# Side-chain swaps in a nanobody modelled against a PqqD family protein

The target is a PqqD family protein from the TACK group of archaea, and the binder is a 125-residue nanobody.

Target sequence: MSKEFYRRACLKAQVKCLVEYHLKESCHLEGNILRDENTNNEYEFSDEAAIVLSFIVDSWMTPQGVVDLLKEEFVIDNEAELLKEIERFFESLVNEGLVEKR

Starting nanobody: QVQLQESGGGLVQAGGSLRLSCTTSGFTSSIWKMSWFRQAPGEEREFVGAIFTSNGRTDYADSVKGRFTISRDNAKNTFYLQMNSLKTEDTAVYYCAALLFFGIYRRDDGSYDYWGQGTQVTVSS

Computed backbone of the complex, before any changes:
């Protein structure tokens, strides 16, 4: 899919599509529980959030890339809204010190 | 803009019943879990029970199991805490609290995205 197509879709959803996210190496996801080795904090997620988070455990991913993968497995009612929710989720994980962005 | 509002608190005799309501408004993301907590004067906030919206599963603290029931009315955007066989030790301010599907929740501090203002329940002997 061309960069221009992604850029137009992201502008419609008011998100930054070129930013990639990855779980920090100090963080470990098992099921719905994330443990941060640096702080010894544990975090709980919904099943849906854990699925989304699982895509950035081993790979750098954009929010649009995650939406694209979800569309292969699930029916998505409102892609633009889901894209915004995922971008907000990843940014909140960055702010919590659990995820890196580039 | 997002609000949780508890209602239905009051004074009730021991052995009696009371139903609390938690009305939700202004939510732009789906609620994953709605929980009830309570806090008595001079004590820490205590988990009472929860309902998971996806499948309706409920979970309760041991102190209230068999006496309290949580339910949901989707048409009214309202969650309920039915309290039966009330005891004086159930006296507390009761709060509802919501977790969203894409929220971040630290397990050891009981963090929730949104909290209500609380409703007083007083059980007299």
């Amino acid at each position: 899919m061309s960069k221009e197509f992604y850029r137009r879709a992201c502008l419609k959803a008011q998100v930054k599509c070129l930013v990639e996210y990855h779980l920090k190496e100090s963080c470990h996801l098992e099921g719905n529980i994330l443990r941060d080795e640096n702080t010894n904090n544990e975090y709980e997620f919904s099943d849906e959030a854990a699925i989304v988070l699982s895509f950035i455990v081993d790979s750098w991913m954009t929010p649009q890339g995650v939406v694209d993968l979800l569309k292969e497995e699930f029916v998505i009612d409102n892609e633009a809204e889901l894209l915004k929710e995922i971008e907000r989720f990843f940014e909140s994980l960055v702010n919590e010190g659990l995820v890196e962005k580039r | 803009q997002v609000q949780l509002q508890e209602s239905g608190g009051g004074l009730v005799q021991a052995g009696g019943s009371l139903r609390l309501s938690c009305t939700t408004s202004g939510f732009t993301s789906s609620i994953w879990k709605m929980s009830w907590f309570r806090q008595a004067p001079g004590e820490e906030r205590e988990f009472v029970g929860a309902i998971f919206t996806s499948n309706g599963r409920t979970d309760y603290a041991d102190s209230v199991k068999g006496r309290f029931t949580i339910s949901r009315d989707n048409a009214k955007n309202t969650f309920y805490l039915q309290m039966n066989s009330l005891k004086t030790e159930d006296t507390a301010v009761y709060y509802c609290a919501a977790l969203l599907f894409f929220g971040i929740y630290r397990r050891d501090d009981g963090s929730y995205d949104y909290w209500g203002q609380g409703t007083q329940v007083t059980v007299s002997s």

The site on the target includes a strand bearing Tyr43 and Glu44, followed by a loop with Phe45 and Ser46. Neighbouring helices contribute nonpolar residues such as Ala49, Val52, Leu82, Phe89 and Leu93, along with Arg88 and several glutamates.

All structures and binding outcomes here are computed, not measured. Numbering runs sequentially along each chain and follows no antibody scheme. Each mutant is made from and compared with the working design, the best so far, which is initially the starting nanobody.

## 1. Binder position 104

The mutant has threonine in place of Ile104, a CDR3 residue that rests against target Tyr43, Phe45, Phe89, Ser92 and Leu93. Following this swap, the complex is predicted to be less stable, and isoleucine stays. No reliable pose emerges. The smaller, more polar threonine probably suits this largely hydrophobic patch poorly.

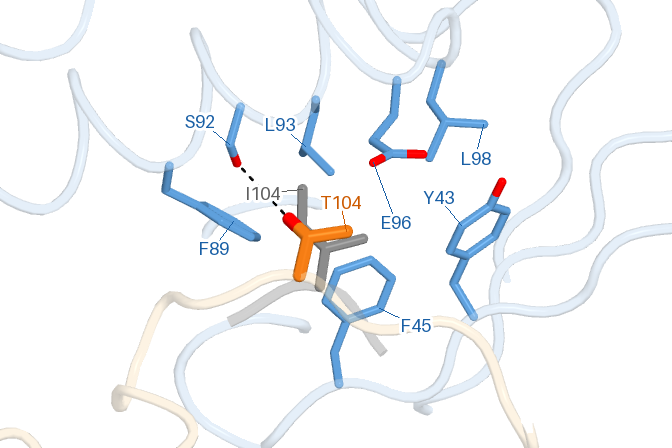
Threonine (new, orange) in place of binder Ile104 (old, gray), with target residues in blue, including Tyr43, Phe45, Phe89 and Leu93. In every panel, a dashed line is a polar contact in that particular model; the text counts only contacts that most of the models share.

## 2. Binder position 32

Serine goes in place of Trp32, which reaches from CDR1 across target Glu44, Phe45 and Ser46. The swap is likely a setback for predicted binding and is dropped. The nanobody's placement becomes uncertain, plausibly because serine cannot cover this stretch as the broad indole ring does.

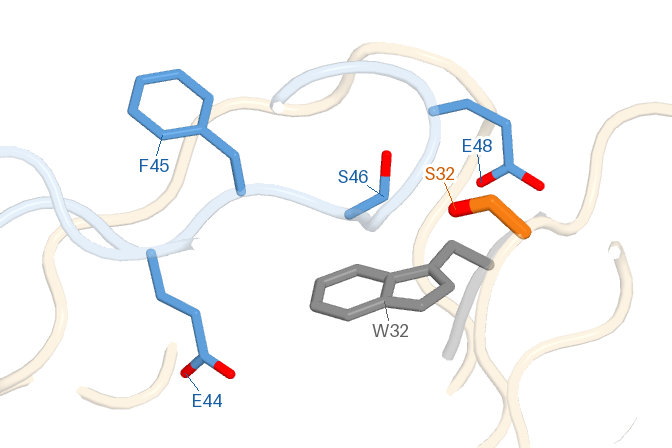
Serine in place of binder Trp32, with target Glu44, Phe45, Ser46 and Glu48.

## 3. Binder position 101

This mutant carries lysine in place of Phe101, a CDR3 residue that touches target Glu48 and hydrogen-bonds through its backbone to target Ser46. It is expected to gain affinity and becomes the working design. Lysine keeps both contacts and adds none. A positive charge may simply suit the acidic surroundings of Glu48 better than a nonpolar ring.

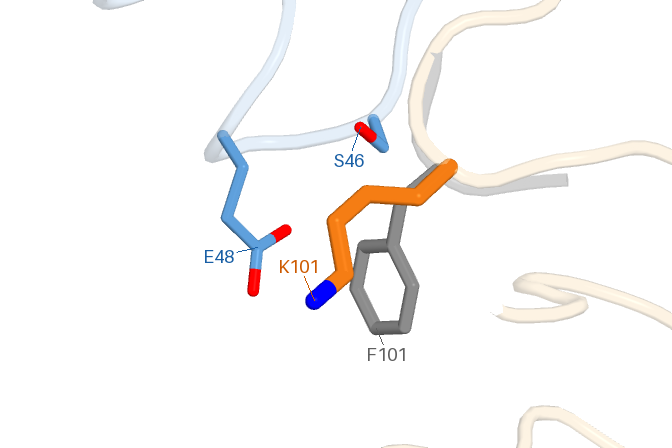
Lysine in place of binder Phe101, with target Ser46 and Glu48.

## 4. Binder position 28

Aspartate stands in place of Thr28, a CDR1 residue hydrogen-bonded to target Arg88. The modelled interface is likely about as good as that of the working design, which retains threonine. Aspartate touches Arg88 without the hydrogen bond. Binder Trp32 also loses contact with target Glu44 and Phe45, and binder Arg106 stops packing against target Asn41. Charge attraction to Arg88 may offset these losses.

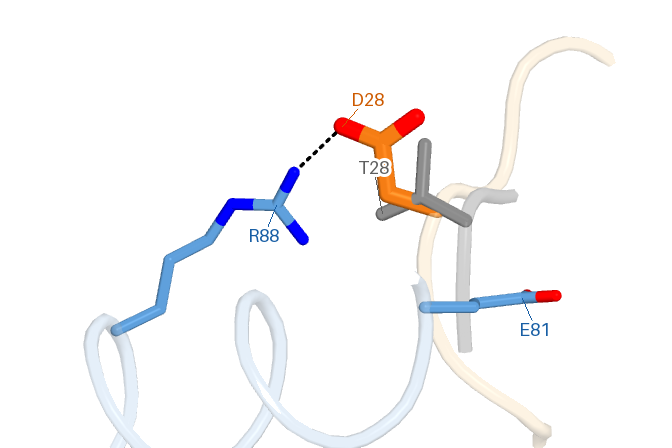
Aspartate in place of binder Thr28, with target Glu81 and Arg88.

## 5. Binder position 106

The swap puts glycine in place of Arg106, a CDR3 residue that lies against target Asn41 and Tyr43 and hydrogen-bonds to the former. Next to the working design, the mutant is predicted to bind far worse, and it is set aside. Its pose is unresolved. Glycine removes a long, charged side chain and loosens the backbone, either of which could unsettle the loop.

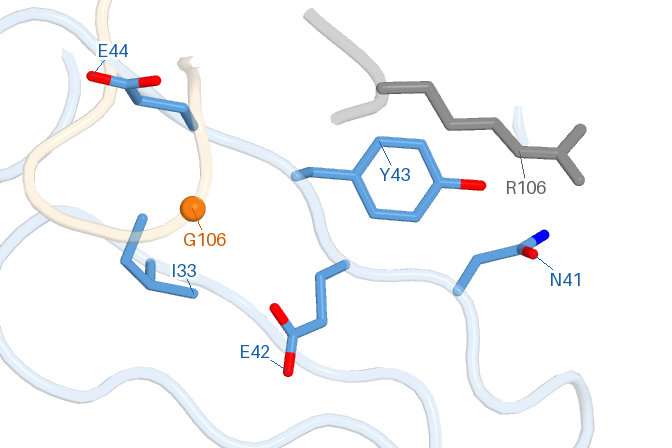
Glycine in place of binder Arg106, overlaid on the earlier pose, with target Asn41, Glu42 and Tyr43.

## 6. Binder positions 101 and 105

The mutant combines aspartate in place of Lys101 with leucine in place of Tyr105. Lys101 contacts target Ser46 and Glu48, while Tyr105 shares a backbone-to-backbone hydrogen bond with target Glu44. Following these swaps, the computed complex is much less stable, and neither is kept. There is no dependable pose to inspect. Repulsion between aspartate and Glu48 is plausible, but its effect cannot be separated from the loss of the tyrosine ring.

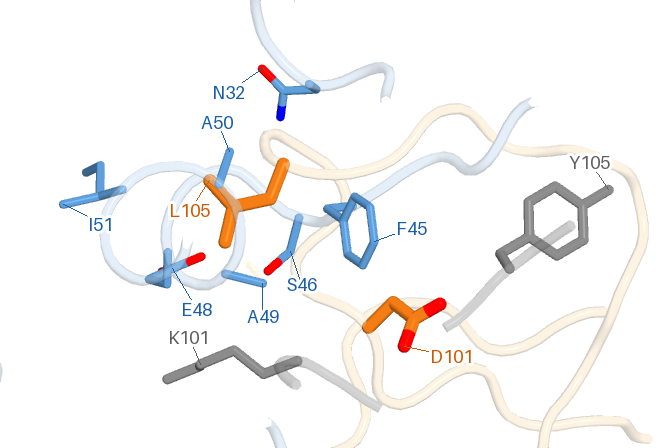
Aspartate and leucine in place of binder Lys101 and Tyr105, overlaid on the earlier pose, with target Phe45, Ser46 and Glu48.

## 7. Binder position 106

Here methionine is in place of Arg106, the neighbour of target Asn41 and Tyr43. The swap is likely a large setback for modelled binding, so arginine remains. The nanobody cannot be placed with confidence. Since a long, neutral side chain fares poorly just as glycine does, arginine's charged, hydrogen-bonding tip probably matters more than length alone.

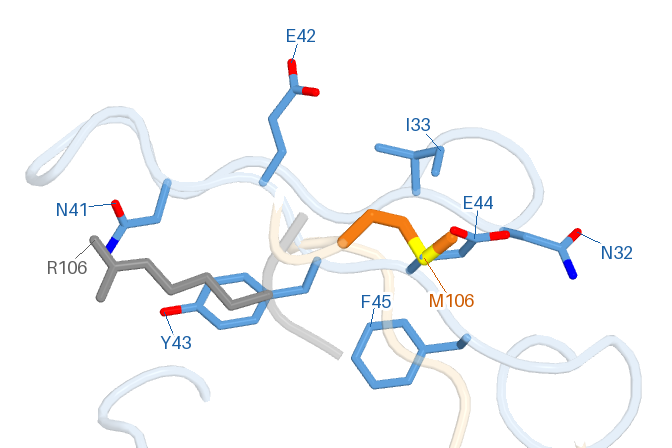
Methionine in place of binder Arg106, overlaid on the earlier pose, with target Asn41, Glu42, Tyr43 and Glu44.

## 8. Binder positions 32 and 103

Asparagine in place of Trp32 accompanies serine in place of Gly103. The tryptophan covers target Glu44 through Ser46, and the CDR3 glycine only grazes target Phe45 and Phe89. The mutant is expected to lose much of its affinity and is discarded. No clear binding arrangement appears. Loss of the indole would fit mutant 2, although this pair isolates neither swap.

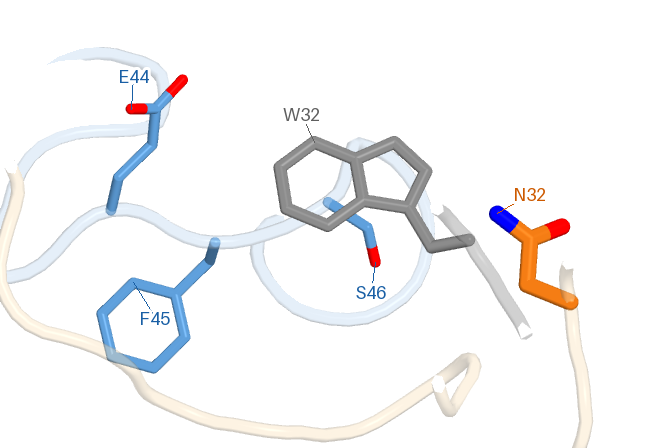
Asparagine in place of binder Trp32, with target Glu44, Phe45 and Ser46.

## 9. Binder positions 29 and 103

This mutant has tyrosine in place of Ser29, a CDR1 residue touching target Glu85, and serine in place of Gly103, which skims target Phe45 and Phe89. Its predicted interface is likely better than that of the working design, and both swaps carry forward.

Tyr29 keeps the Glu85 contact and hydrogen-bonds to target Glu81 and Arg88. Ser103 brushes target Glu44, Phe45 and Phe89, while binder Arg106 loses its hydrogen bond to target Asn41. Tyrosine's reach or a stiffer CDR3 could account for the gain. Serine is evidently tolerable here, which points toward the tryptophan swap as the problem in mutant 8.

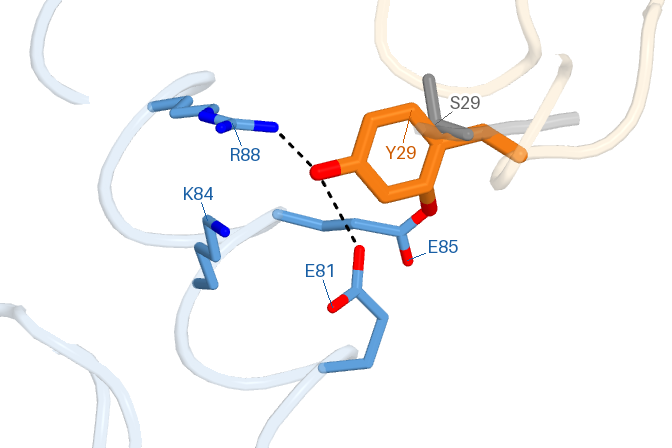
Tyrosine in place of binder Ser29, with target Glu81, Lys84, Glu85 and Arg88.

## 10. Binder positions 101 and 104

The swaps are tyrosine in place of Lys101 and glutamine in place of Ile104. In the working design, Lys101 bonds to target Ser46 and now forms a salt bridge with Glu48, while Ile104 meets target Tyr43, Ser92, Leu93 and Glu96. Beside that design, the mutant is predicted to bind far worse and is not adopted.

The pose shifts, bringing Tyr101 onto target Arg88 and Phe89 and leaving Gln104 without a lasting partner. Binder Phe102 picks up target Ile86, but binder Tyr29 and Trp32 both lose contacts. The lost charge, the polar amide at a hydrophobic patch, or both may be responsible.

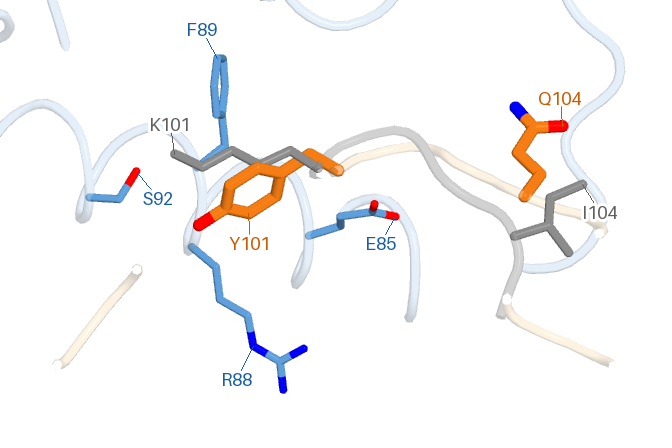
Tyrosine and glutamine in place of binder Lys101 and Ile104, with the binders superimposed beside target Glu85, Arg88, Phe89 and Ser92.

## 11. Binder positions 29 and 104

Arginine in place of Tyr29 is paired with asparagine in place of Ile104. Tyr29 engages target Glu81, Glu85 and Arg88, and Ile104 sits by target Tyr43 and Leu93. Following the swaps, the modelled complex is far less stable, and the working design stands. No trustworthy pose is found. Another polar residue at 104 fits the earlier losses, though arginine may contribute.

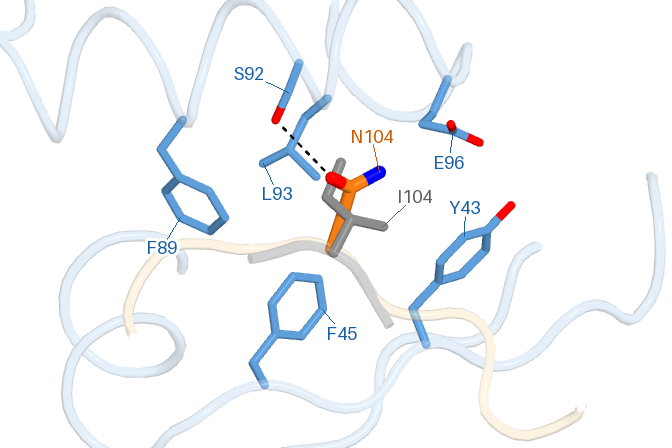
Asparagine in place of binder Ile104, with target Tyr43, Phe45, Phe89 and Leu93.

## 12. Binder position 102

The mutant has isoleucine in place of Phe102, whose ring extends from CDR3 among target Glu48, Ala49, Val52, Leu82, Glu85 and Phe89. This is likely a major setback for predicted binding and is not retained. The binding geometry is uncertain. Hydrophobicity alone seems insufficient, perhaps because a short, branched side chain cannot fill the space between these helices as a flat ring does.

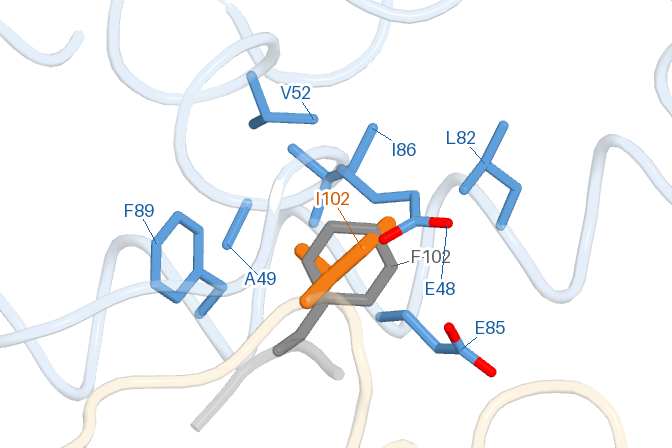
Isoleucine in place of binder Phe102, with target Ala49, Val52, Leu82 and Phe89.

## 13. Binder position 102

The mutant has tyrosine in place of Phe102, in the same pocket lined by target Ala49, Val52, Leu82 and Phe89. It is expected to gain affinity and takes over as the working design. Tyrosine touches the same residues, so the contacts do not explain the gain. Its ring preserves the packing, and its hydroxyl may suit the polar edge formed by target Glu48 and Glu85.

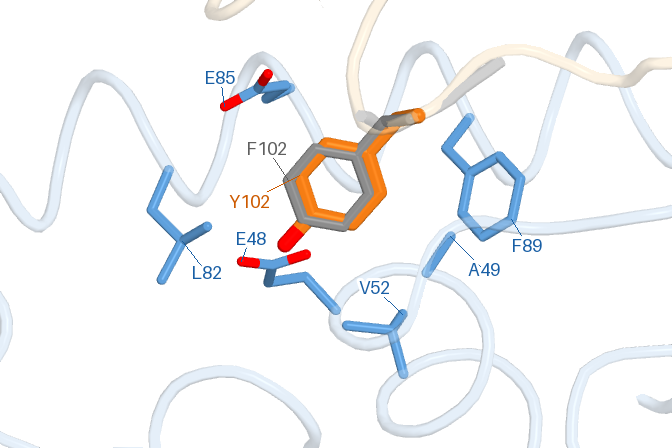
Tyrosine in place of binder Phe102, with target Glu48, Ala49, Val52, Leu82, Glu85 and Phe89.

## 14. Binder positions 29 and 33

Serine returns in place of Tyr29, which by now only leans on target Glu85. Valine goes in place of Lys33, a CDR1 residue with no consistent target contact. The computed interface is likely better than that of the working design, and both swaps are kept.

Neither new residue holds a contact with the target. Binder Arg106 gains a salt bridge to target Glu96 and leaves Asn41, binder Ile104 trades target Ser92 for Phe45, and binder Arg107 parts from target Ile33. The benefit may come indirectly from how the loops settle, and it cannot be assigned to either swap.

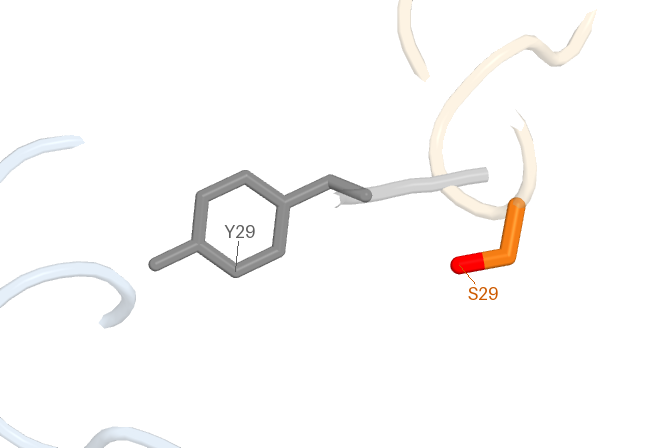
Serine in place of binder Tyr29, with the binders superimposed and no target residue near enough to draw.

## 15. Binder position 104

The swap puts leucine in place of Ile104, now nestled against target Tyr43, Phe45 and Leu93. Compared with the working design, the mutant is predicted to bind far worse, so isoleucine stays. The nanobody shifts, and leucine instead meets target Glu48, Ala49, Ile86 and Phe89. The two side chains match in size and are both nonpolar, which suggests that isoleucine's branching close to the backbone matters too.

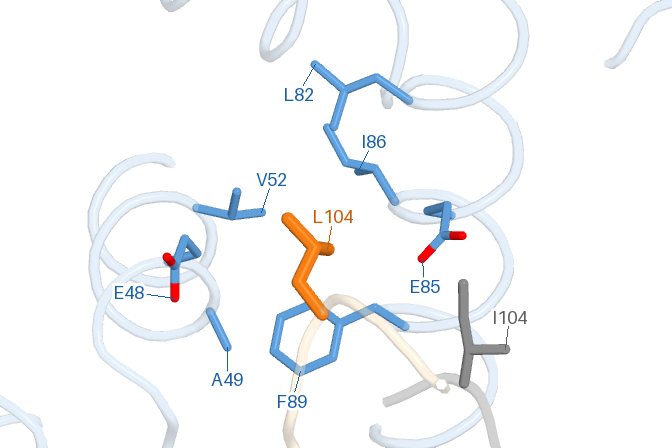
Leucine in place of binder Ile104, with the binders superimposed beside target Glu48, Ala49, Ile86 and Phe89.

## 16. Binder positions 57 and 106

This mutant carries leucine in place of Arg57, in CDR2, and isoleucine in place of Arg106. The arginines form salt bridges with target Glu44 and Glu96, respectively. Following the swaps, the complex is predicted to be much less stable, and both are dropped. In a different pose, Leu57 has no regular partner and Ile106 just reaches target Arg88. Losing the charge pairs probably hurts, though the share of each is unknown.

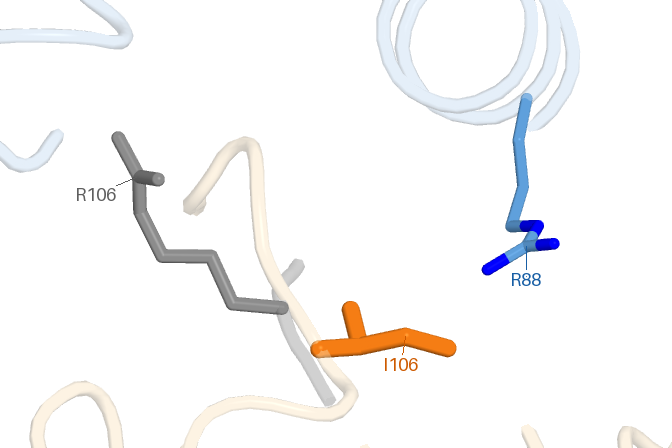
Isoleucine in place of binder Arg106, with the binders superimposed beside target Arg88.

## 17. Binder positions 57 and 105

Lysine in place of Arg57 comes with leucine in place of Tyr105. Both old residues engage target Glu44, through a salt bridge and a backbone hydrogen bond, respectively. The pair is likely a severe setback for computed binding and is not kept. No pose is well supported. Lysine retains the charge and leucine could make the same backbone bond, so the contacts offer no clear explanation. Leu105 also appears in mutant 6, hinting that the tyrosine ring may support the loop.

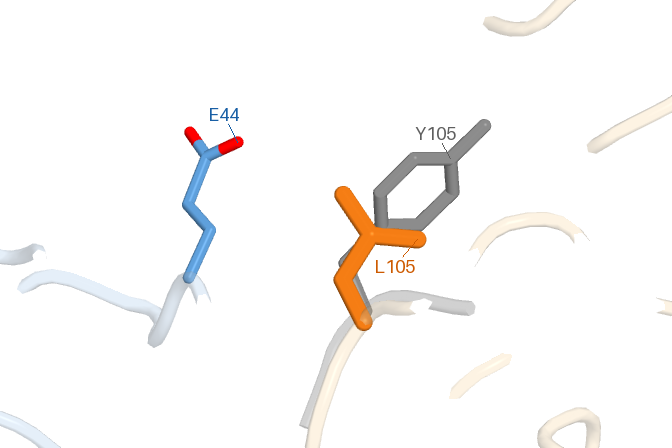
Leucine in place of binder Tyr105, with target Glu44.

## 18. Binder positions 32 and 102

The mutant has asparagine in place of Trp32, which spans target Glu44 through Ser46, and phenylalanine in place of Tyr102, which fills the pocket between the target's helices. It is expected to lose affinity sharply, leaving the working design unchanged. Its position on the target is unclear. Phenylalanine supports a defined pose in earlier designs, so the missing tryptophan is the likelier main cause, although undoing mutant 13 may add to the loss.

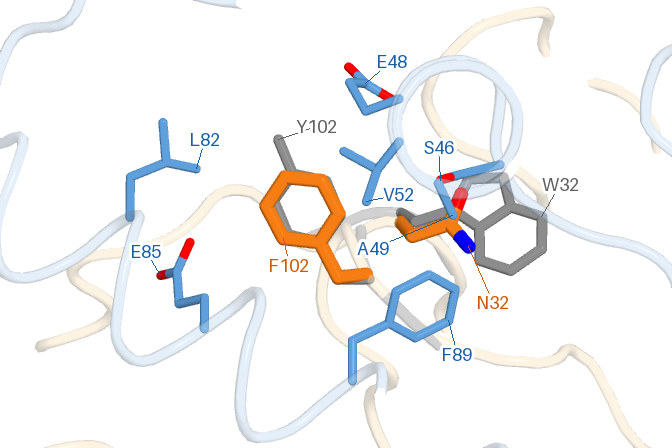
Asparagine and phenylalanine in place of binder Trp32 and Tyr102, with target Ser46, Glu48, Val52 and Phe89.

## 19. Binder positions 102 and 106

Methionine goes in place of Tyr102, the pocket residue, and histidine in place of Arg106, the salt-bridge partner of target Glu96. The predicted interface is likely worse than that of the working design, and neither swap is adopted.

Met102 keeps target Glu48, Ala49, Val52 and Phe89 but misses Leu82 and Glu85. His106 hydrogen-bonds to Glu96, and binder Phe52 gains a contact with target Glu44. Each new residue seems to do part of its predecessor's job, which may limit the loss.

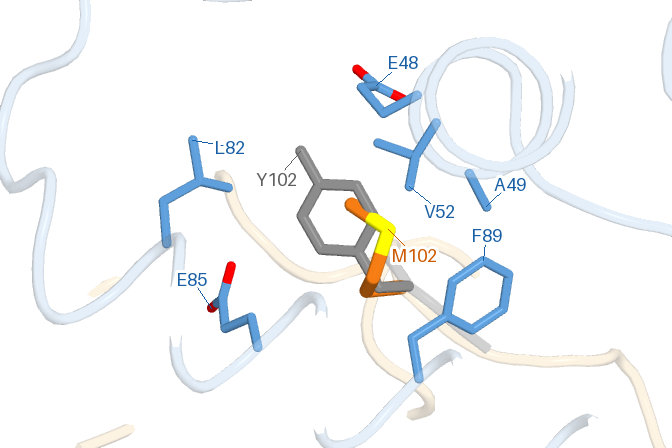
Methionine in place of binder Tyr102, with target Ala49, Val52, Leu82, Glu85 and Phe89.

## The resulting design and the target's preferences

Mutant 14 ranks highest overall, with a confidently modelled interface and far better predicted binding than the starting nanobody. It has valine in place of Lys33, lysine in place of Phe101, tyrosine in place of Phe102 and serine in place of Gly103.

Final nanobody: QVQLQESGGGLVQAGGSLRLSCTTSGFTSSIWVMSWFRQAPGEEREFVGAIFTSNGRTDYADSVKGRFTISRDNAKNTFYLQMNSLKTEDTAVYYCAALLKYSIYRRDDGSYDYWGQGTQVTVSS

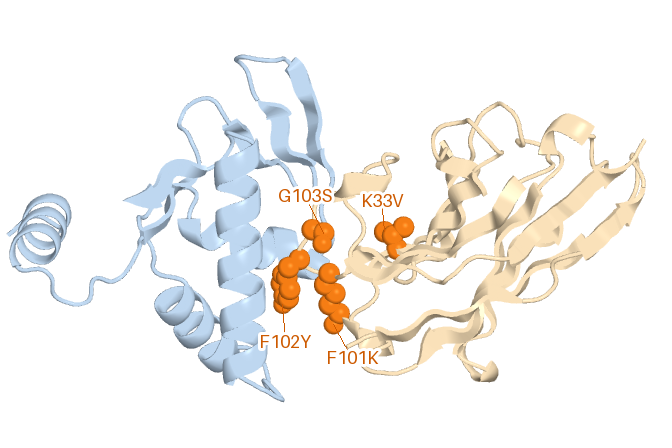
The whole final complex, with the target pale blue, the binder pale orange and the side chains that differ from the start as orange spheres.

The predictions favor a binder with closely fitted packing at three positions. Tryptophan at 32 covers target Glu44 through Ser46. An aromatic ring at 102, preferably tyrosine, fills the pocket between the target's helices, and isoleucine at 104 sits against target Tyr43, Phe45 and Leu93.

Around this core, they favor positive side chains facing the target's glutamates: binder Lys101 by Glu48, Arg106 by Glu96 and, less certainly, Arg57 by Glu44. Binder Tyr105 pairs its backbone with the target strand and seems worth keeping, though it and Arg57 are never swapped alone. Binder positions 28 and 29 appear more forgiving, and the separate value of Val33 and Ser103 is unknown.

The predictions disfavor small polar residues at binder position 32, polar residues or even leucine at 104, nonaromatic residues at 102 and uncharged residues at 106. An acidic residue at 101 is probably also best avoided, although the evidence comes only from a paired swap.